Nanobody variants against a Pseudomonas propanediol utilization protein

The starting design was a 126-residue nanobody (VHH), modelled against the strands and neighbouring loops of a propanediol utilization protein from Pseudomonas.

Target sequence: MSNNQTIRVEVTGINRTGTAAKSGKPYCMFEAFVHIPNCPYPQKASFYAESQSQVPQPGMYECDVIADVRDGRLEFNVDPRQGRRMSQQPVPVKASA

Starting design: QVQLVESGGGLVQAGGSLRLSCAASGLTFDDAVVAWFRRAPGKEREFVAAIFMLGDITYYADSVKGRFTISRDHAKNTVSLQMNSLRPEDTAVYYCAAGRGIIMVLLYSESSYYYWGQGTRVTVSA

Computed backbone of the complex, before any changes:
């Protein structure tokens, strides 16, 4: 049975933009909440994008967990820009409209 | 090698101010996040504030918003925490911490910060 490790990430729509001091290139940091397994509360996180156009729309995403080694340490990351946007809950149809 | 050294702690009356400094060597300023955490007596270490070297973007714990300001001195490779309107509950050992700031940072989690200073003590008397 194949199991891909995934984590749900809630992109809030809050972001901050600017220009990198050394390179002069634009950047954007966007805020999200990461739902860590066995953690009772979502964790606030900051993510990088090269521009505001790369920031995912606000919403809930299913993101694959990517293992990486940086500075000799094993790290686990997610990338909401590569995440799968989850279906929204159906909105109840009001009888009186 | 990354080394972090805090300074500026001390004793201050409630309502007063202190400025903490973190001297950071070995960090590239475009690639790092630097944060302050604190540990009050008998409590777990908690997030206070962070600054991303890319663009000087800042984040604060709700308990310190409007009272504390994190900033950096580009010339000296230092990060400062200006603490105003201090309260007795701000009494703690304050730690400077650093990690990579480009991919993902779990702001409030110690696991996002790989390098830690020894801490500087702040005592706020009533």
């Amino acid at each position: 049975m194949s199991n891909n490790q995934t984590i749900r990430v809630e992109v809030t729509g809050i972001n901050r933009t600017g220009t990198a001091a050394k390179s002069g290139k634009p950047y954007c940091m966007f805020e999200a909440f990461v739902h860590i397994p066995n953690c009772p509360y979502p964790q606030k996180a900051s993510f990088y994008a090269e521009s505001q156009s790369q920031v995912p729309q606000p919403g809930m995403y299913e993101c694959d967990v990517i293992a990486d080694v940086r500075d000799g340490r094993l790290e686990f990351n997610v990338d909401p820009r590569q995440g799968r946007r989850m279906s929204q809950q159906p909105v109840p149809v009001k009888a009186s409209a | 090698q990354v080394q972090l050294v805090e300074s500026g702690g001390g004793l201050v009356q409630a309502g007063g101010s202190l400025r903490l400094s973190c001297a950071a060597s070995g960090l590239t300023f475009d690639d790092a996040v630097v944060a302050w955490f604190r540990r009050a007596p008998g409590k777990e270490r908690e997030f206070v504030a962070a600054i991303f070297m890319l663009g000087d973007i800042t984040y604060y714990a709700d308990s310190v918003k409007g009272r504390f300001t994190i900033s950096r001195d580009h010339a000296k490779n230092t990060v400062s925490l200006q603490m105003n309107s201090l309260r007795p509950e701000d009494t703690a050992v304050y730690y400077c911490a650093a990690g990579r700031g480009i991919i993902m940072v779990l702001l409030y989690s110690e696991s996002s910060y790989y390098y830690w200073g020894q801490g500087t003590r702040v005592t706020v008397s009533a």

The binder's CDR3 lay along a target strand, with Val105 and Leu107 making backbone hydrogen bonds to target Ser46 and Lys44. Binder Met104 rested against target Phe47 and Asn77, binder Tyr114 hydrogen-bonded to target Glu75, and binder Arg100 sat near the like charge of target Arg70. In CDR2, Leu54 and Ile57 covered target Tyr27 and Met29, while Asp30 of CDR1 met target Lys22. Numbering is sequential along each chain, not by an antibody scheme.

Every statement about binding comes from a prediction, and the structures too were computed rather than measured. Each variant was built on and compared with the best design so far, called the reference.

1. Val105Ile in CDR3 decreased predicted affinity. Valine had paired its backbone with target Ser46, and with isoleucine the binder could not be placed reliably. The extra carbon may have fitted poorly beside the strand. The starting design remained the reference.

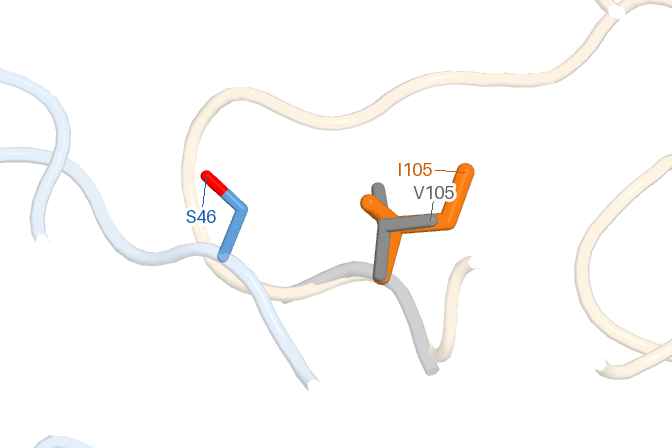
Val105Ile beside target Ser46, with the old side chain in gray, the new one in orange and the target in blue. Only one of the repeated predictions is pictured each time, with dashes for its possible hydrogen bonds; a bond that most other predictions lack is treated as absent in the text.

2. Ile57Asp in CDR2 and Tyr114Arg in CDR3 were together predicted to be deleterious, and were dropped. Ile57 had lain against target Arg16, Tyr27 and Met29, and Tyr114 had hydrogen-bonded to target Glu75. No dependable model of the complex emerged. Burying a carboxylate on a partly nonpolar patch may have been costly, but neither mutation was tested alone.

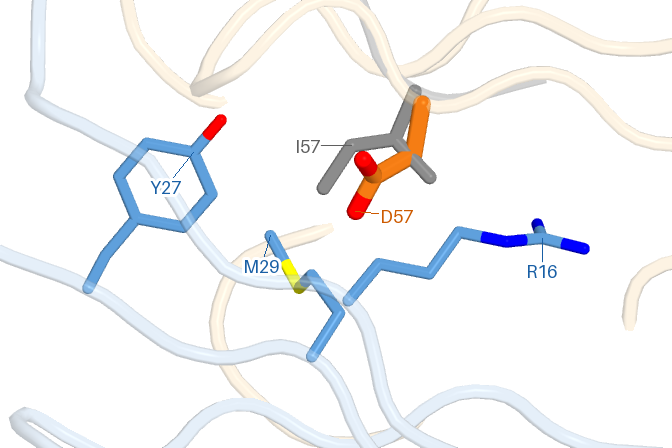
Ile57Asp laid onto the earlier design's pose, with target Arg16, Tyr27 and Met29.

3. With Gly99Arg in CDR3, the modelled interaction became much stronger. Glycine had made no lasting contact, whereas arginine formed a salt bridge with target Glu75. Neighbouring binder Arg100 left its close approach to target Arg70 and paired with target Asp71, so better charge matching probably explained the gain. In CDR2, Leu54 lost its packing against target Met29 and Tyr48, while the backbones of binder Leu54 and Gly55 gained hydrogen bonds to target Ala21 and Tyr27, respectively. This variant became the reference.

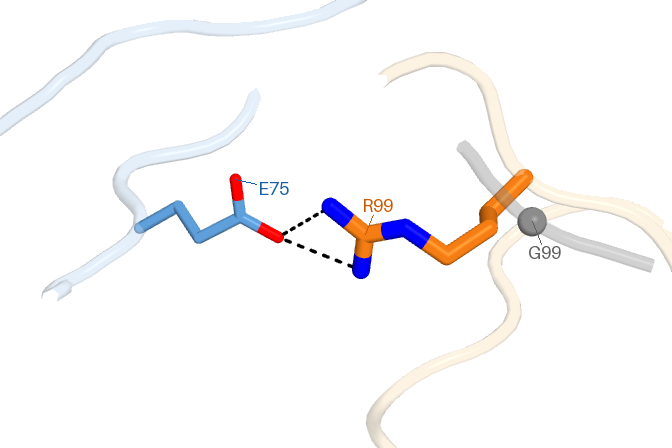
Gly99Arg with target Glu75.

4. Gly101Tyr in CDR3 had a strongly negative predicted effect and was not kept. The glycine had only grazed target Arg70, and the variant found no convincing placement. The loop may need glycine's small size or its unusual backbone angles here.

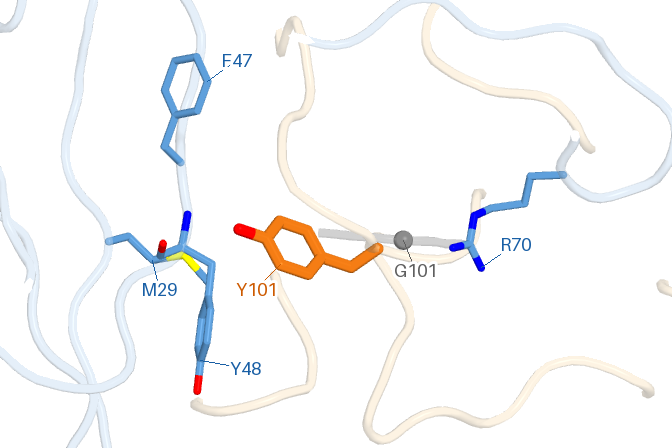
Gly101Tyr with target Met29, Phe47, Tyr48 and Arg70.

5. Gly55Arg in CDR2 was predicted to be highly damaging, so the reference stood. The glycine backbone had hydrogen-bonded to target Tyr27, and with arginine the binding geometry became uncertain. A long, charged side chain was probably hard to accommodate so near the target.

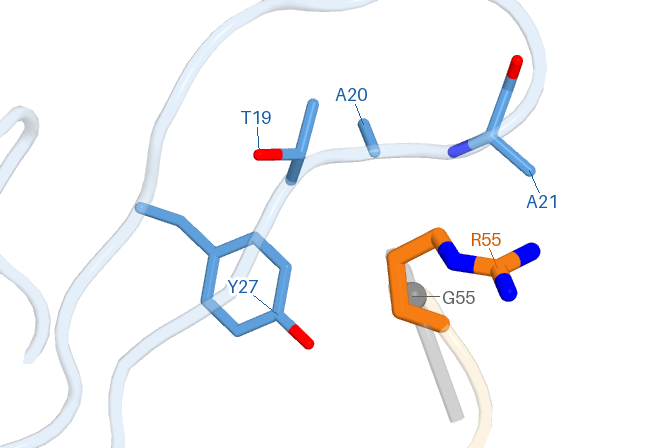
Gly55Arg with target Thr19, Ala20, Ala21 and Tyr27.

6. Val105Ile, now on the background carrying Arg99, sharply decreased predicted affinity. The backbone hydrogen bond to target Ser46 survived, so the contacts did not explain the loss. Valine, preferred on both backgrounds, stayed.

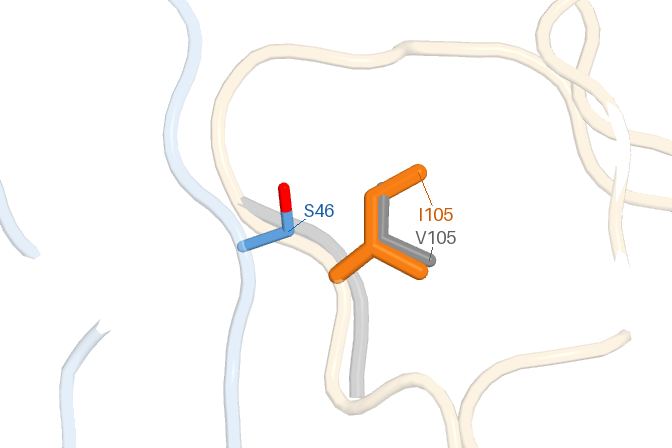
Val105Ile with target Ser46.

7. Gly101Pro made the modelled interaction far weaker and was discarded. Glycine's glancing contact with target Arg70 gave way to a complex that could not be modelled with confidence. Since both proline and tyrosine fared badly, this position probably matters for loop shape or clearance.

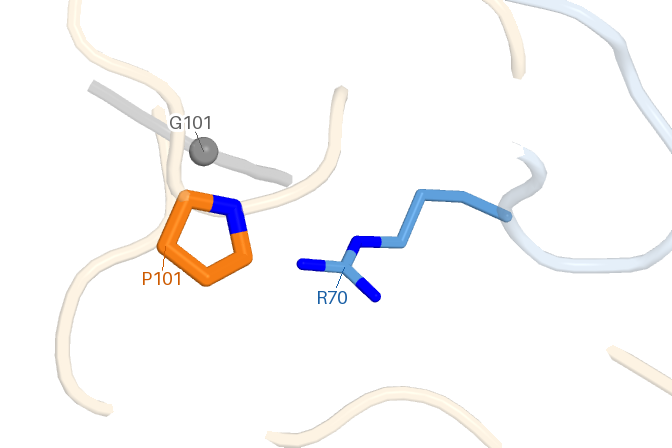
Gly101Pro with target Arg70.

8. Met104Tyr in CDR3 was predicted to be strongly deleterious. Tyrosine kept methionine's contacts with target Phe47, Asn77 and Val78 and also reached Asp79. Elsewhere, binder Ile102 met target Met29, and binder Asp30 lost its packing against target Lys22. The site may suit a flexible, nonpolar chain better than a rigid ring with a hydroxyl. Methionine was retained.

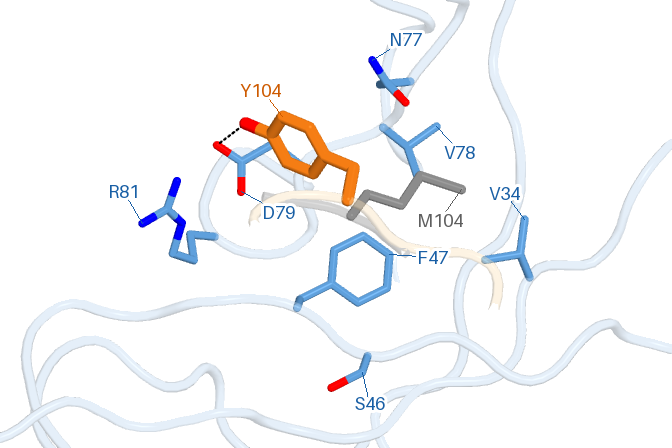
Met104Tyr among target Val34, Phe47, Asn77, Val78 and Asp79.

9. Combining Phe52Trp and Gly55Ala in CDR2 greatly decreased predicted affinity. Phe52 had rested on target Met29 and Gly55 had bonded to target Tyr27, but the variant had no trustworthy pose. Both mutations added bulk, and either could have crowded the loop. Neither was carried forward.

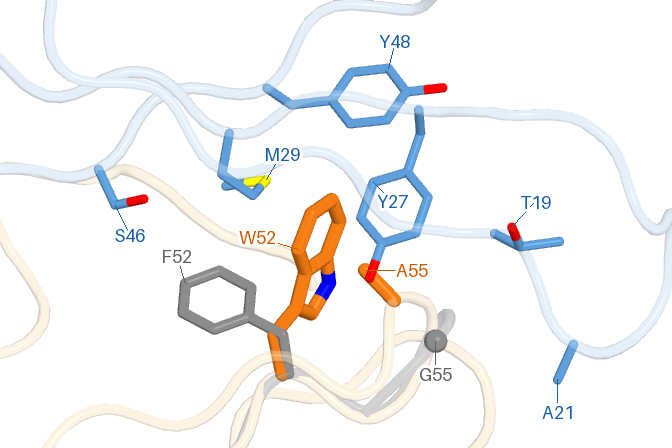
Phe52Trp and Gly55Ala laid onto the earlier design's pose, near target Tyr27, Met29, Ser46 and Tyr48.

10. For Phe52Leu in CDR2 with Tyr115His in CDR3, the predicted effect was strongly negative. Leucine still touched target Met29, and histidine preserved the hydrogen bond to target Asp71. However, despite some new packing elsewhere, binder Asp30 lost a salt bridge to target Lys22, and the CDR2 backbone lost its bonds to target Ala21 and Tyr27. This suggested a shift in how the loops were seated, which either mutation could have caused. The reference was unchanged.

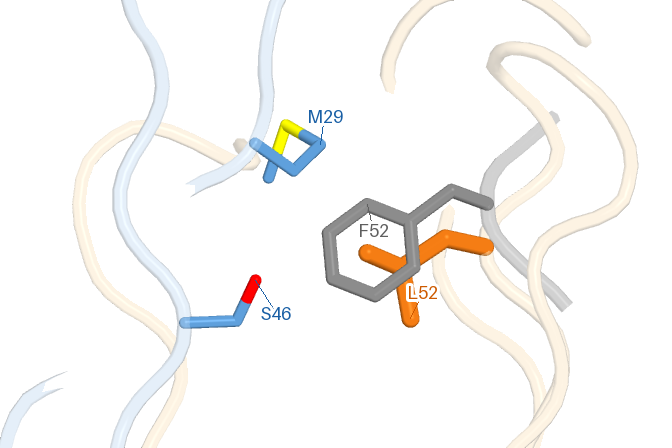
Phe52Leu with target Met29 and Ser46.

11. Leu54Ile in CDR2 increased predicted affinity. Like leucine, isoleucine lay against target Ala20 and Tyr27, although this model lacked the CDR2 backbone bonds to target Ala21 and Tyr27. In CDR3, Leu107 gained contact with target Ala45, and binder Tyr108 hydrogen-bonded to target Lys44. The local contacts did not explain the improvement, which may have reflected a small repositioning of the binder. The variant became the reference.

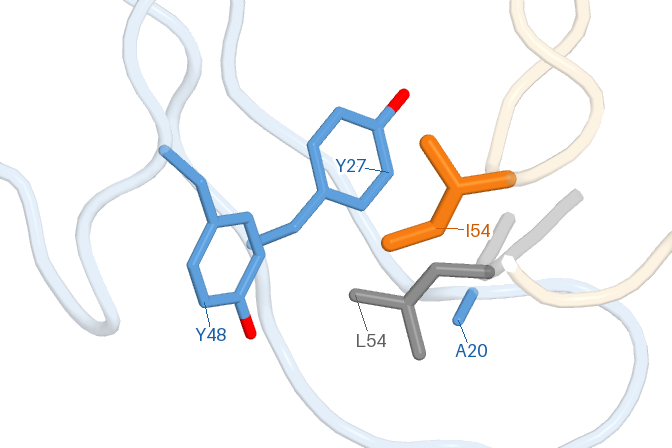
Leu54Ile with target Ala20, Tyr27 and Tyr48.

12. Phe52Leu alone was predicted to be very damaging and was set aside. Phenylalanine had spanned target Met29 and Ser46, and with leucine the binder's position was unresolved. The flat ring seemed to matter, and its removal may also have contributed to the result of variant 10.

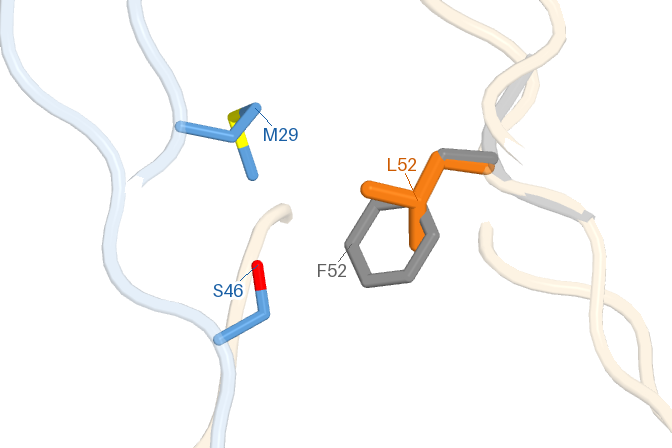
Phe52Leu laid onto the earlier design's pose, with target Met29 and Ser46.

13. Asp30Gln in CDR1 and Gly55Met in CDR2 together left the modelled interaction much weaker. Glutamine maintained contact with target Lys22, and methionine lay against target Tyr27 and Met29, where glycine had only brushed Tyr27. The CDR3 contacts gained in variant 11 disappeared. Either the lost negative charge near the lysine or the added bulk in CDR2 could have been responsible, and both mutations were dropped.

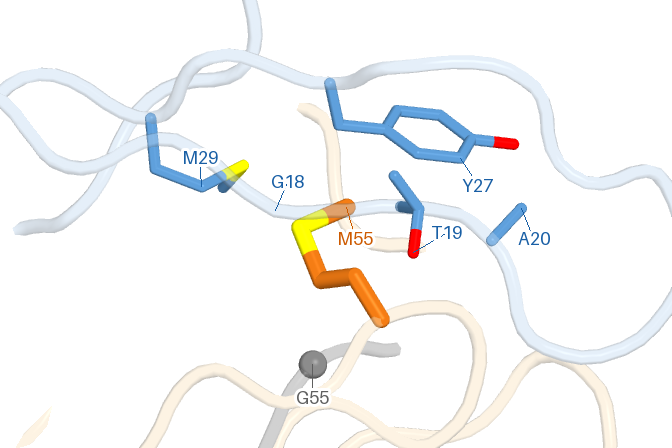
Gly55Met with target Thr19, Ala20, Tyr27 and Met29.

14. Tyr59Lys in CDR2 decreased predicted affinity steeply, and tyrosine stayed. It had made only marginal contact with target Glu31 and Ser46, yet the lysine variant could not be placed reliably, even with an acidic partner nearby. Such light contacts did not account for the loss; the ring may have supported the binder's own loops.

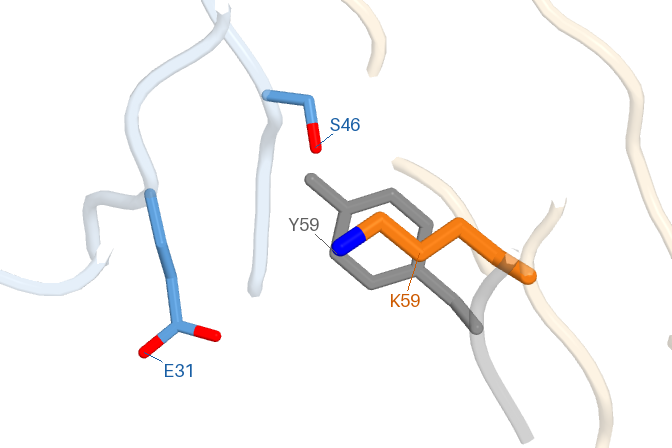
Tyr59Lys with target Glu31 and Ser46.

15. Ile103Phe and Leu107Trp, both in CDR3, were jointly predicted to be beneficial. Phe103 kept the backbone bond to target Tyr48, while its packing moved from that residue to target Asn77 and Asp79. Trp107 covered target Lys44, Ala45 and Ser46 as leucine had, but without the backbone bond to Lys44. Binder Leu106 moved from target Val34 to Gln43 and Ala45, and binder Tyr108 traded a hydrogen bond to target Lys44 for one to Gln43. Broader aromatic surfaces may have fitted the strands better, though neither mutation could be credited separately. Both entered the reference.

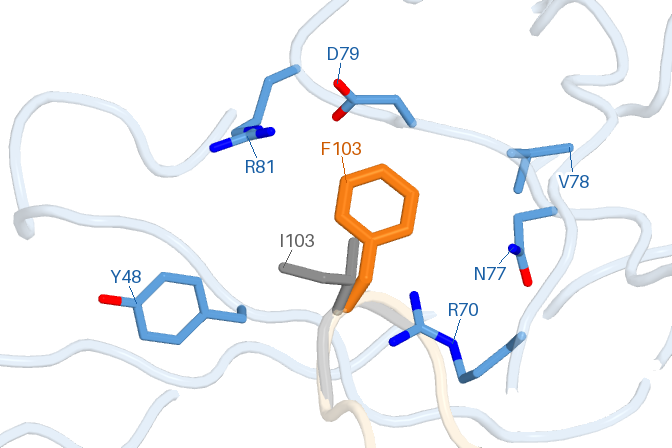
Ile103Phe with target Tyr48, Arg70, Asn77 and Asp79.

16. Tyr108Gln in CDR3 was predicted to be roughly neutral. Tyrosine had hydrogen-bonded to target Gln43 and the Lys44 backbone, whereas glutamine made no persistent contact. New hydrogen bonds, from binder Tyr59 to target Glu31 and between the backbones of binder Ile102 and target Tyr48, may have compensated. The reference kept tyrosine.

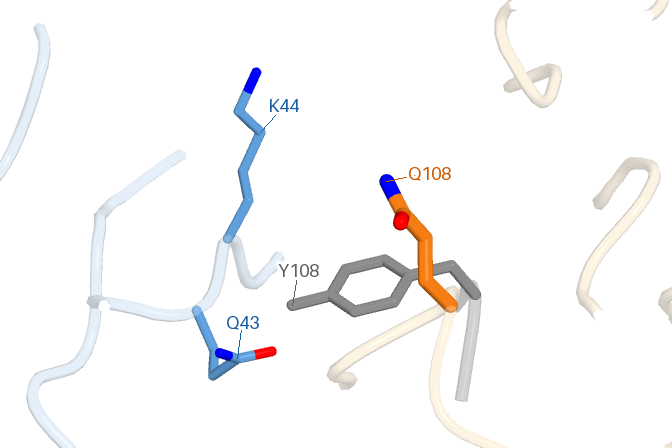
Tyr108Gln with target Gln43 and Lys44.

17. Arg100His with Met104Val, both in CDR3, had a large negative predicted effect and was not adopted. Arg100 had formed a salt bridge with target Asp71, and Met104 had reached target Val34, Phe47, Asn77 and Val78. The variant gave no reliable pose. Histidine is mostly uncharged and valine is short, so either could have undone a useful interaction.

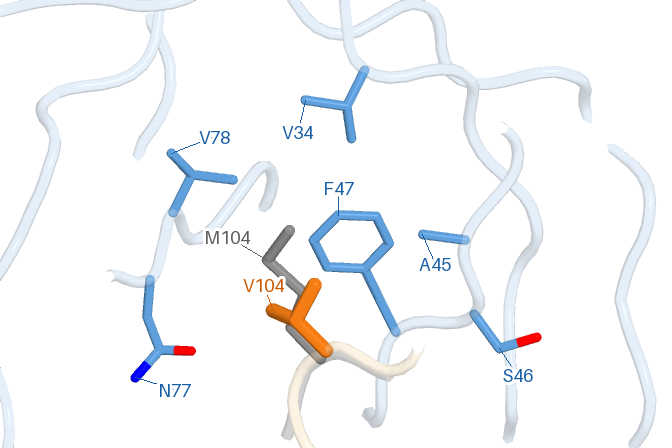
Met104Val with target Val34, Phe47, Asn77 and Val78.

18. With Tyr59Val in CDR2 and Phe103Tyr in CDR3, the modelled interaction became far weaker. Valine scarcely reached target Arg16, on which tyrosine had rested. Tyr103 lost the backbone bond to target Tyr48 and the packing against target Asn77 and Asp79, only skimming Phe47 and Tyr48. Binder Asp30 also lost its bonds to the backbone of target Lys22 and Ser23, and binder Ile54 left target Ala20. Both sites deteriorated, so the cause could not be assigned, and neither mutation was kept.

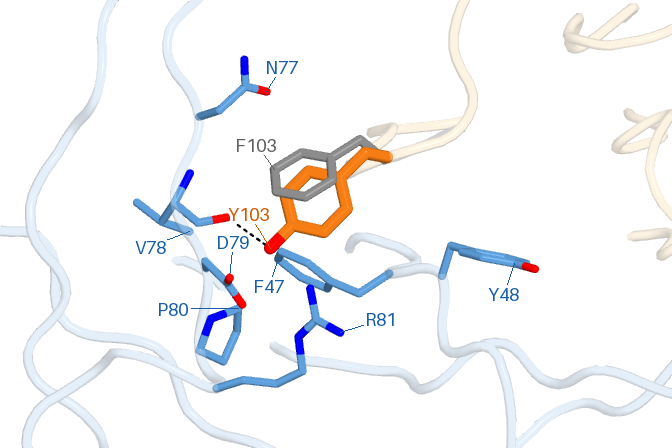
Phe103Tyr with target Phe47, Tyr48, Asn77 and Asp79.

The best design was variant 15, carrying Leu54Ile, Gly99Arg, Ile103Phe and Leu107Trp. Its interface was modelled with confidence, and its predicted affinity was far above that of the start.

Final design: QVQLVESGGGLVQAGGSLRLSCAASGLTFDDAVVAWFRRAPGKEREFVAAIFMIGDITYYADSVKGRFTISRDHAKNTVSLQMNSLRPEDTAVYYCAARRGIFMVLWYSESSYYYWGQGTRVTVSA

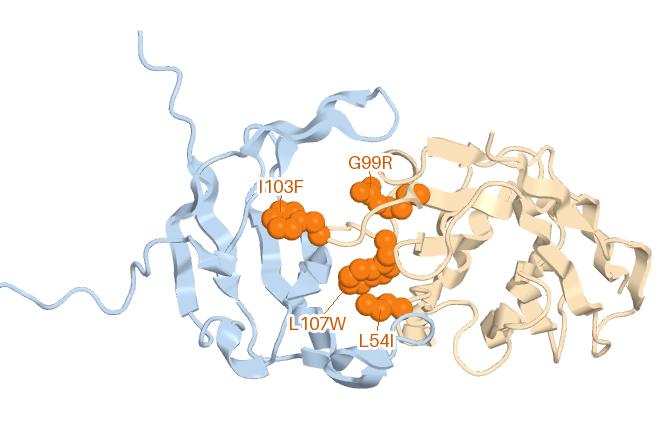
The whole final complex, with the target in pale blue, the binder in pale orange and the side chains that differ from the start as orange spheres.

The predictions favored a binder whose CDR3 paired its backbone with target Tyr48 and Ser46, through positions 103 and 105, and offered arginines at 99 and 100 to target Glu75 and Asp71. Arg99 gave the largest predicted gain, even though it lay near target Arg70 in the final model. Binder Tyr114 and Tyr115 hydrogen-bonded to the same acidic residues. Along the strand, the preferred binder side chains were a flexible methionine at 104, a compact valine at 105, and phenylalanine and tryptophan together at 103 and 107, while position 108 tolerated glutamine. In CDR2, the models favored nonpolar Phe52, Ile54 and Ile57 over the patch around target Tyr27 and Met29, with binder Tyr59 beside target Arg16.

The predictions argued against replacing binder Gly55 or Gly101, enlarging Val105, putting tyrosine at 104, or removing the rings at 52 and 59. Added contact alone was a poor guide, since variants with larger side chains at 55 and 104 touched more of the target at those positions and were still predicted to bind much more weakly.